# Side-chain replacements in a minibinder against a DUF2147 protein

The target was a DUF2147 domain-containing protein from Sphingobacteriaceae: MVKKFFTGSLVLFIVSFTFNVRSSSLEACDRICGKWQSEKKNCVVQVYRDGDDFKARLVWFDDADDSSKPMESRIDYKNPDKSLQSRKLIGMNVLEDLEYKAKSNTWENGMIYDAQTGKKWNSSAYLTSDGALKVNGYWHFKFIGRTMTFNRVQ

The starting design was a helical minibinder of 66 residues: MTPEEMAEELLAELRELKADGDEDLKENAARARAEYEKMLKARLGDSEEARARVKELSRRLAEIVQ

Modelled complex:
């Protein structure tokens, strides 16, 4: 009777197989998703998929520079769009429109919004072999810009 | 894009970065020079014209980053 365990119910094998197919595989493009802390430990962003592209929202930042204005009270007052100036910094998108490029395994053609200056930058991003997120902000040339490093939050 | 057009766009971008208080201005200027030189060598080889254009861009970048 022992050898009959390997010829177990076809229904159970099919159910297990379909259940494994339904447990989502991590697509390469979705590896950017999750919570990321800046290397300077002064902010945390949440990267998420929005349709065919990726965005990041600001979920925490260090407010020690002005203890009279706690994080939850700070607004986007430097935004060039006056209708957005009263929105809170927390929860706003700081990165939008990132498009995954399978050939390079990078996210490209994004936009960074910097609330400290009210300015927008072009953005690209990639993951390092040790799992850090590198986000490059640039105006016209990708080699002229600033790279920020983020580590995944546990 | 011609060499002249690229040089003017690089300079314009570095001036904008300076106006914004970029902390990496000198490093960005060095990268701009390096990419400009790479492009010129690909198009013109190691010619007198290529060296002259790199020298002129370097001079103008130095004026921005001071």
């Amino acid at each position: 009777m022992v050898k009959k365990f390997f010829t177990g119910s076809l229904v159970l094998f099919i159910v297990s197989f379909t259940f494994n197919v339904r447990s989502s595989s991590l697509e390469a493009c979705d590896r950017i998703c999750g919570k990321w802390q800046s290397e300077k430990k002064n902010c945390v962003v949440q990267v998420y998929r929005d349709g065919d592209d990726f965005k990041a929202r600001l979920v925490w930042f260090d407010d020690a520079d002005d203890s009279s204005k706690p994080m939850e009270s700070r607004i986007d007052y430097k935004n060039p769009d006056k209708s957005l100036q009263s929105r809170k910094l927390i929860g706003m998108n700081v990165l939008e429109d990132l498009e995954y490029k399978a050939k390079s395994n990078t996210w490209e053609n994004g936009m960074i919004y910097d609330a400290q200056t009210g300015k927008k930058w072009n953005s690209s991003a990639y993951l390092t072999s040790d799992g850090a997120l590198k986000v490059n902000g640039y105006w016209h040339f990708k080699f002229i810009g600033r790279t920020m490093t983020f580590n995944r939050v546990q | 894009m011609t060499p002249e057009e690229m040089a003017e766009e690089l300079l314009a971008e570095l001036r904008e970065l300076k106006a914004d208080g970029d902390e990496d201005l000198k490093e960005n200027a060095a990268r701009a020079r390096a990419e400009y030189e790479k492009m010129l060598k690909a198009r013109l080889g190691d010619s007198e014209e290529a060296r002259a254009r790199v020298k002129e861009l370097s001079r103008r970048l130095a004026e921005i980053v001071q």

The target site comprised Lys119, Trp121 and Arg146 in strands, and Lys40, Thr117, Trp139, His140, Phe141, Phe143, Ile144 and Gly145 in loops. All structures and binding outcomes were predictions, with no experimental measurements behind them. Each trial was compared with the reference, the best design up to that point. The starting design could not be placed reliably on the target.

## Binder helices 1 and 2

With M6K/L10I in helix 1, predicted affinity fell. Lysine added a charge and isoleucine a branch near the backbone, but neither design had a dependable binding mode, so contacts could not explain the loss.

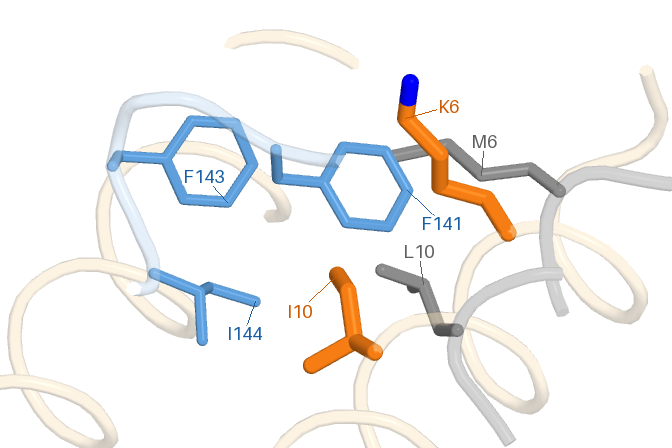
M6K/L10I near target Phe141, Phe143 and Ile144, with old side chains gray, new ones orange and target residues blue. In every panel, a dashed line is a polar contact in that particular model; the discussion ignores those that don't recur across predictions.

The computed verdict on R31E, in helix 2, was weaker binding. The replacement turned a positive side chain negative and left the binder's position uncertain, with no contacts to interpret.

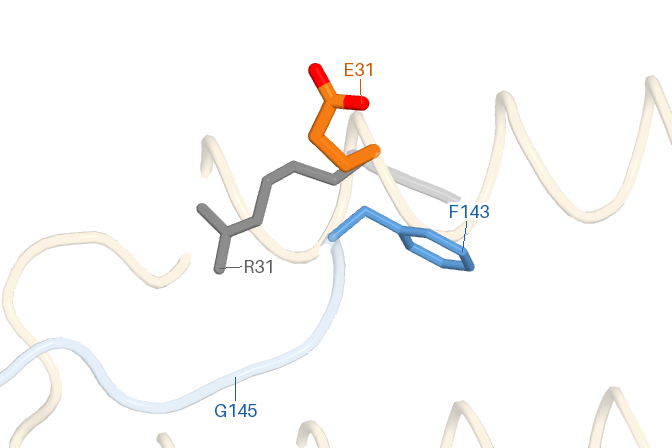
R31E with target Phe143 and Gly145.

The M6Y/R31F variant was predicted to bind less tightly than the reference. Adding an aromatic ring to each of the two helices produced no well-defined complex, and the two effects could not be separated.

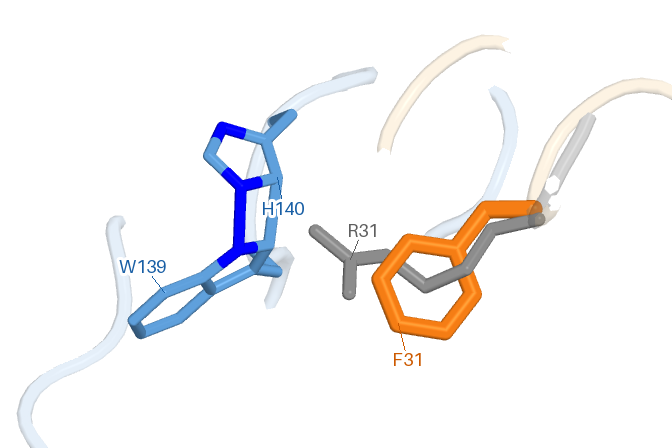
R31F with target Trp139 and His140, the old binder overlaid on the new pose.

Once L14Q was made, binding was expected to be poorer. A polar amide replaced a hydrophobic side chain in helix 1, possibly at a cost in nonpolar packing, although no reliable contacts supported that reading.

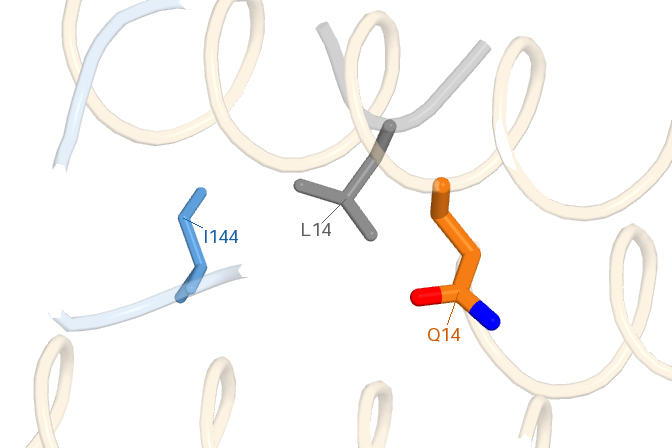
L14Q with target Ile144.

When the binder carried E9L, predicted affinity rose, and the variant became the reference. The complex was now well defined, with binder Leu9 in helix 1 resting against target His140 and Phe141. An uncharged side chain plausibly suited these rings better than a carboxylate, which is costly to shield from water.

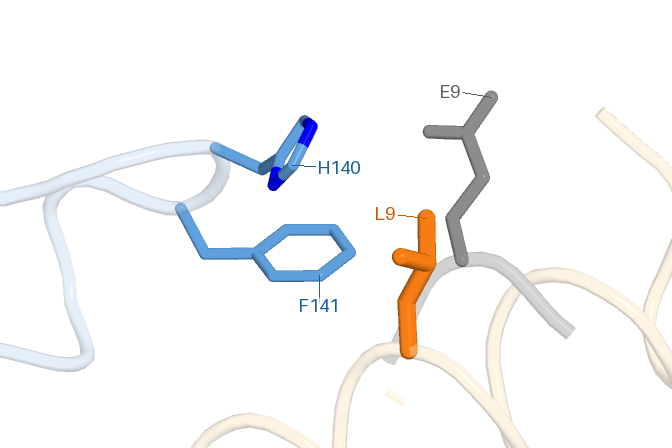
E9L with target His140 and Phe141.

## Along the target's Trp139 to Arg146 segment

For E13V, the modelled verdict was much weaker binding. Binder Glu13 in helix 1 had lain against target Trp139 and Phe141 and hydrogen-bonded to both the backbone and side chain of His140. Valine's side chain could form neither bond, which may explain why the variant lacked a settled placement.

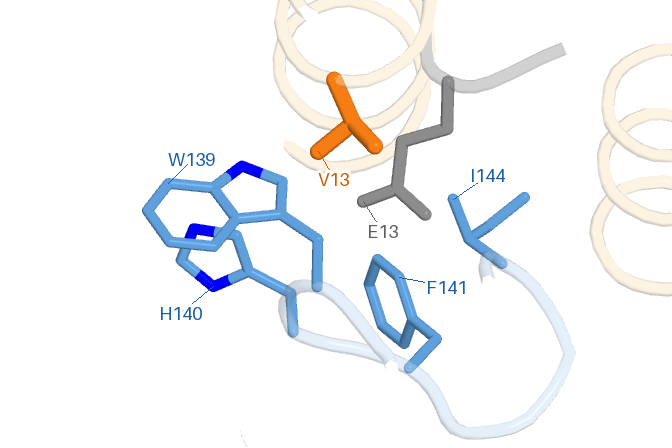
E13V with target Trp139, His140, Phe141 and Ile144.

Taken alone, R31K was predicted to loosen binding. Binder Arg31 had donated a hydrogen bond to the backbone of target Phe143, whereas the lysine variant could not be positioned with confidence. Since the charge was retained, the reach or geometry of arginine's guanidinium group probably mattered.

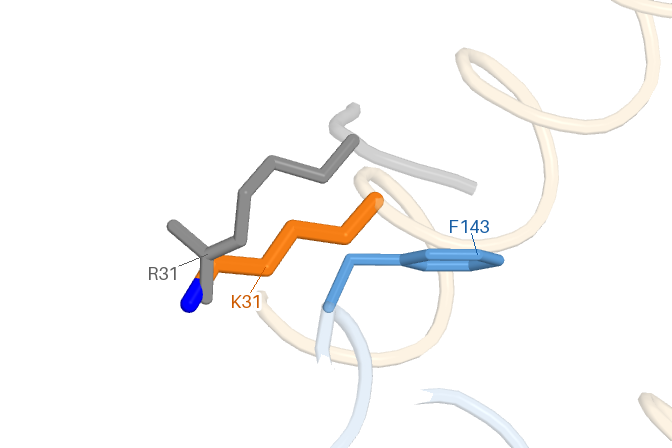
R31K with target Phe143.

With L9K/S58G, binding was expected to be poorer. Binder Leu9 had contacted target His140 and Phe141, Ser58 in helix 3 had made no consistent target contact, and the new complex was ill defined. A charge beside the rings, a helix loosened by glycine, or both could have been responsible.

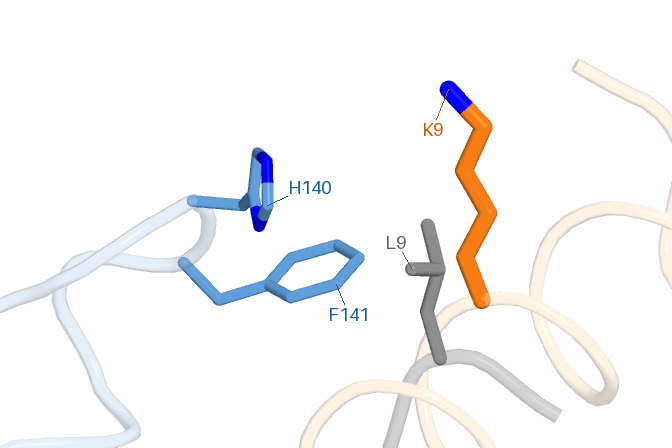
L9K with target His140 and Phe141.

Predicted affinity dropped when the binder carried N28L. Binder Asn28 in helix 2 had touched target Ile144 and hydrogen-bonded to the backbone of Gly145. The variant had no dependable binding mode, suggesting that added hydrophobicity could not make up for the amide's bond.

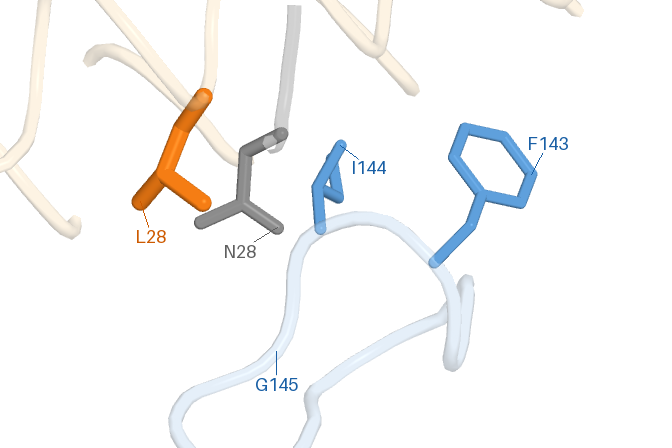
N28L with target Phe143, Ile144 and Gly145.

The computed verdict on L17A was that binding worsened. Binder Leu17 in helix 1 had only grazed target Ile144 and Arg146, yet shortening it left the binder's placement uncertain. Such light contacts did not readily explain the result.

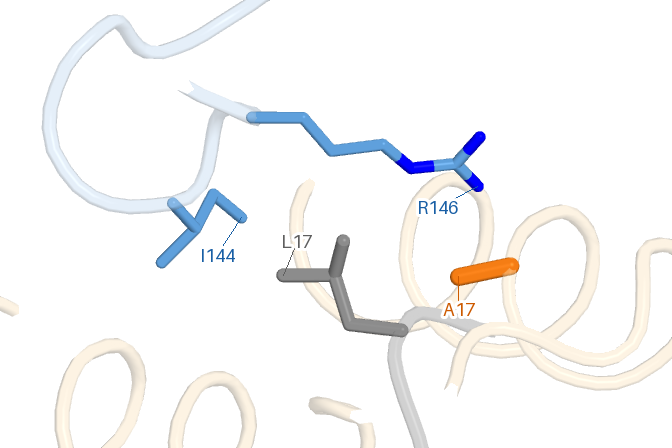
L17A with target Ile144 and Arg146.

## The binder's N-terminus and helix 1 beside target His140 and Phe141

Taken as a pair, L9K/E13V was predicted to bind about as tightly as the reference, which was retained. Binder Lys9 kept leucine's contact with target Phe141 but not His140. Binder Val13 gave up glutamate's hydrogen bonds and sat against target His140, Phe141 and Ile144.

Elsewhere, binder Glu16 and Arg31 gained hydrogen bonds to target Trp139 and the Gly145 backbone, respectively, and binder Asp24 formed a salt bridge with target Arg146. Binder Met6 and Leu10 lost their respective contacts with target Phe141 and Ile144, and binder Glu16 lost its salt bridge to target Lys119. This rearrangement may have offset the large penalty of E13V alone, a sign that the effects of replacements need not add up.

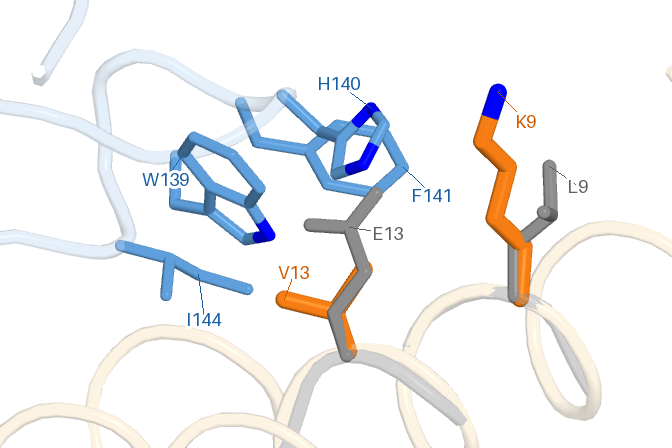
L9K/E13V with target Trp139, His140, Phe141 and Ile144, the old binder overlaid on the new pose.

After L9W, binding was expected to be poorer. Leucine had fitted against target His140 and Phe141, whereas tryptophan gave no trustworthy arrangement of the two proteins. The indole may have been too bulky for that space.

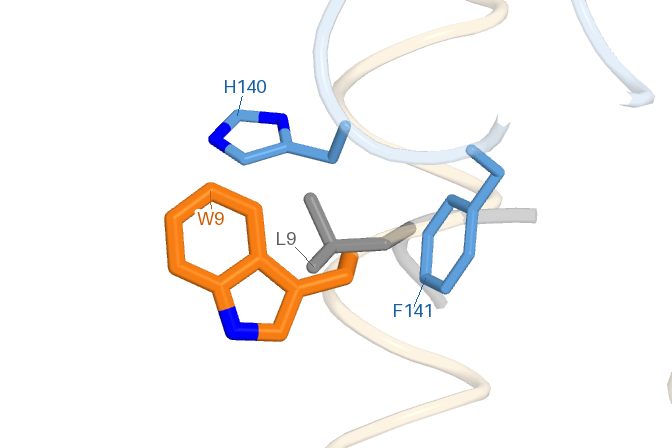
L9W with target His140 and Phe141.

With M1V in the binder, computed affinity declined. Met1, in the binder's N-terminal loop, had reached target Phe141, but the variant's contacts could not be assigned. The shorter, branched valine perhaps could not span that distance.

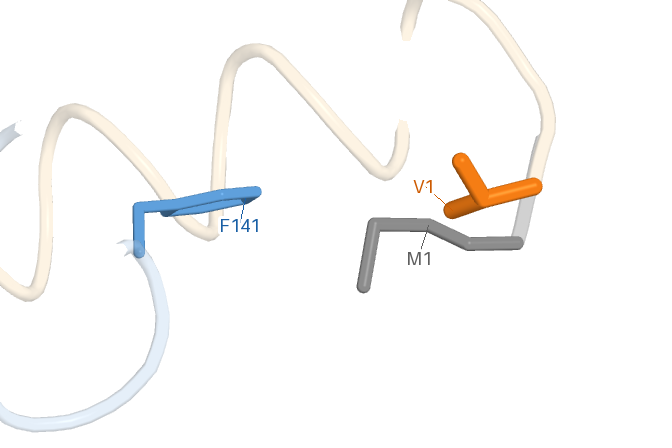
M1V with target Phe141.

For E13W, the predicted verdict was far weaker binding. The replacement removed the carboxylate that had hydrogen-bonded to target His140, and the complex lost its definition. A large ring may also have crowded target Trp139 and Phe141.

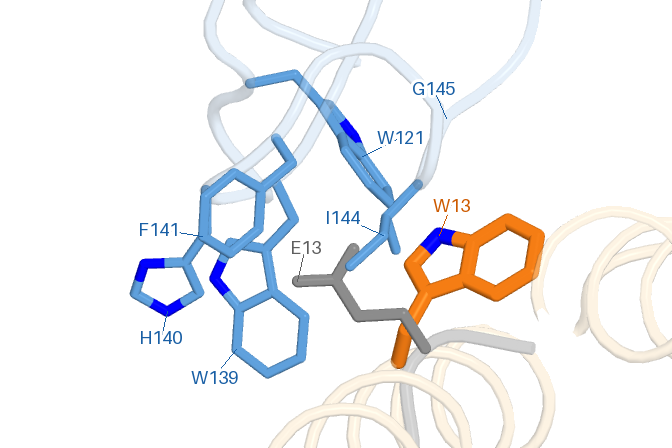
E13W with target Trp121, Trp139, His140, Phe141, Ile144 and Gly145.

Taken together, L9T/L10I was predicted to bind far more tightly, and both replacements were carried forward. Binder Thr9 kept leucine's contacts with target His140 and Phe141, while binder Ile10 still met target Phe141 and Ile144 but no longer Phe143. Binder Met1, Glu16 and Ala32 gained packing against target His140, Lys119 and Phe143, respectively. Binder Glu13 lost its contact with target Phe141 and its bond to the His140 side chain, keeping the backbone bond.

The two β-branched residues may have seated helix 1 more favorably, but neither could be credited alone. L10I had also been part of the unfavorable M6K/L10I pair, in a different background.

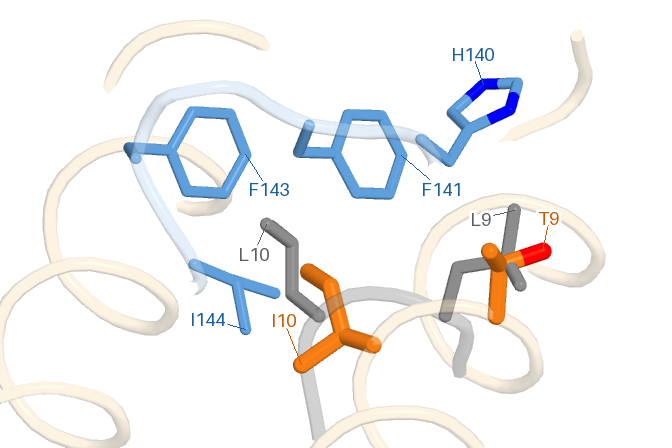
L9T/L10I with target His140, Phe141, Phe143 and Ile144.

When E13D was made in this new reference, binding was expected to be better, and the replacement was kept. Binder Glu13 had contacted target Trp139 and Ile144 and hydrogen-bonded to the His140 backbone. Asp13 lay against target Trp139 and His140 and bonded to the histidine side chain instead, while binder Met1 lost touch with that histidine. The charge was unchanged, so the shorter side chain may have placed its carboxylate better for the imidazole ring.

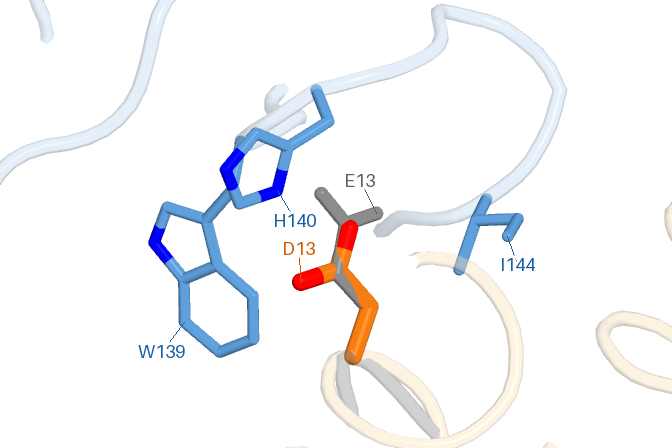
E13D with target Trp139, His140 and Ile144, the old binder overlaid on the new pose.

## The whole interface

The best design differed from the start by E9T/L10I/E13D and was predicted to bind far better: MTPEEMAETILADLRELKADGDEDLKENAARARAEYEKMLKARLGDSEEARARVKELSRRLAEIVQ

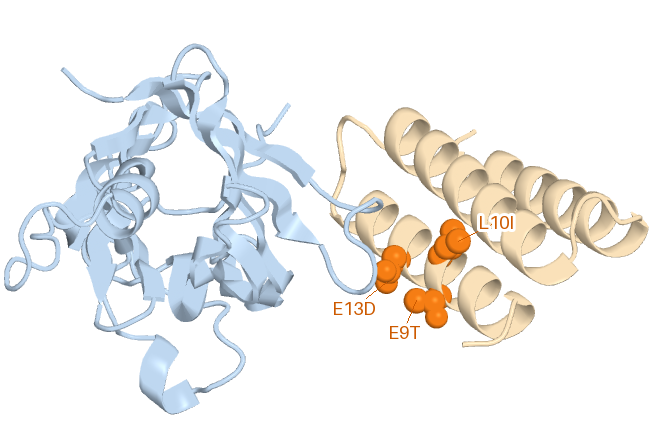
The final complex, with the target pale blue, the binder pale orange and the E9T/L10I/E13D side chains as orange spheres.

The predictions favored a largely nonpolar binder surface over the target's hydrophobic loop residues. Binder Met1, Met6, Thr9 and Ile10 covered target Phe141; binder Met6, Ala32 and Glu35 met target Phe143; and binder Ile10, Leu14, Asn28 and Ala32 surrounded target Ile144. Binder Leu17 rested against target Trp121 and Trp139. Acidic binder residues formed salt bridges, Glu16 and Asp20 with target Lys119, Asp22 with target Arg146 and Glu23 with target Lys40, although none of these four was varied.

The preferred binder side chains were an uncharged residue of modest size at position 9, best as threonine paired with Ile10, and a short carboxylate at position 13 facing target His140. Asn28 and Arg31 were favored as hydrogen-bond partners for the target backbone. The predictions argued against tryptophan at binder positions 9 or 13, valine alone at 13, leucine at 28, lysine or glutamate at 31, glutamine at 14, and shortening Met1 or Leu17.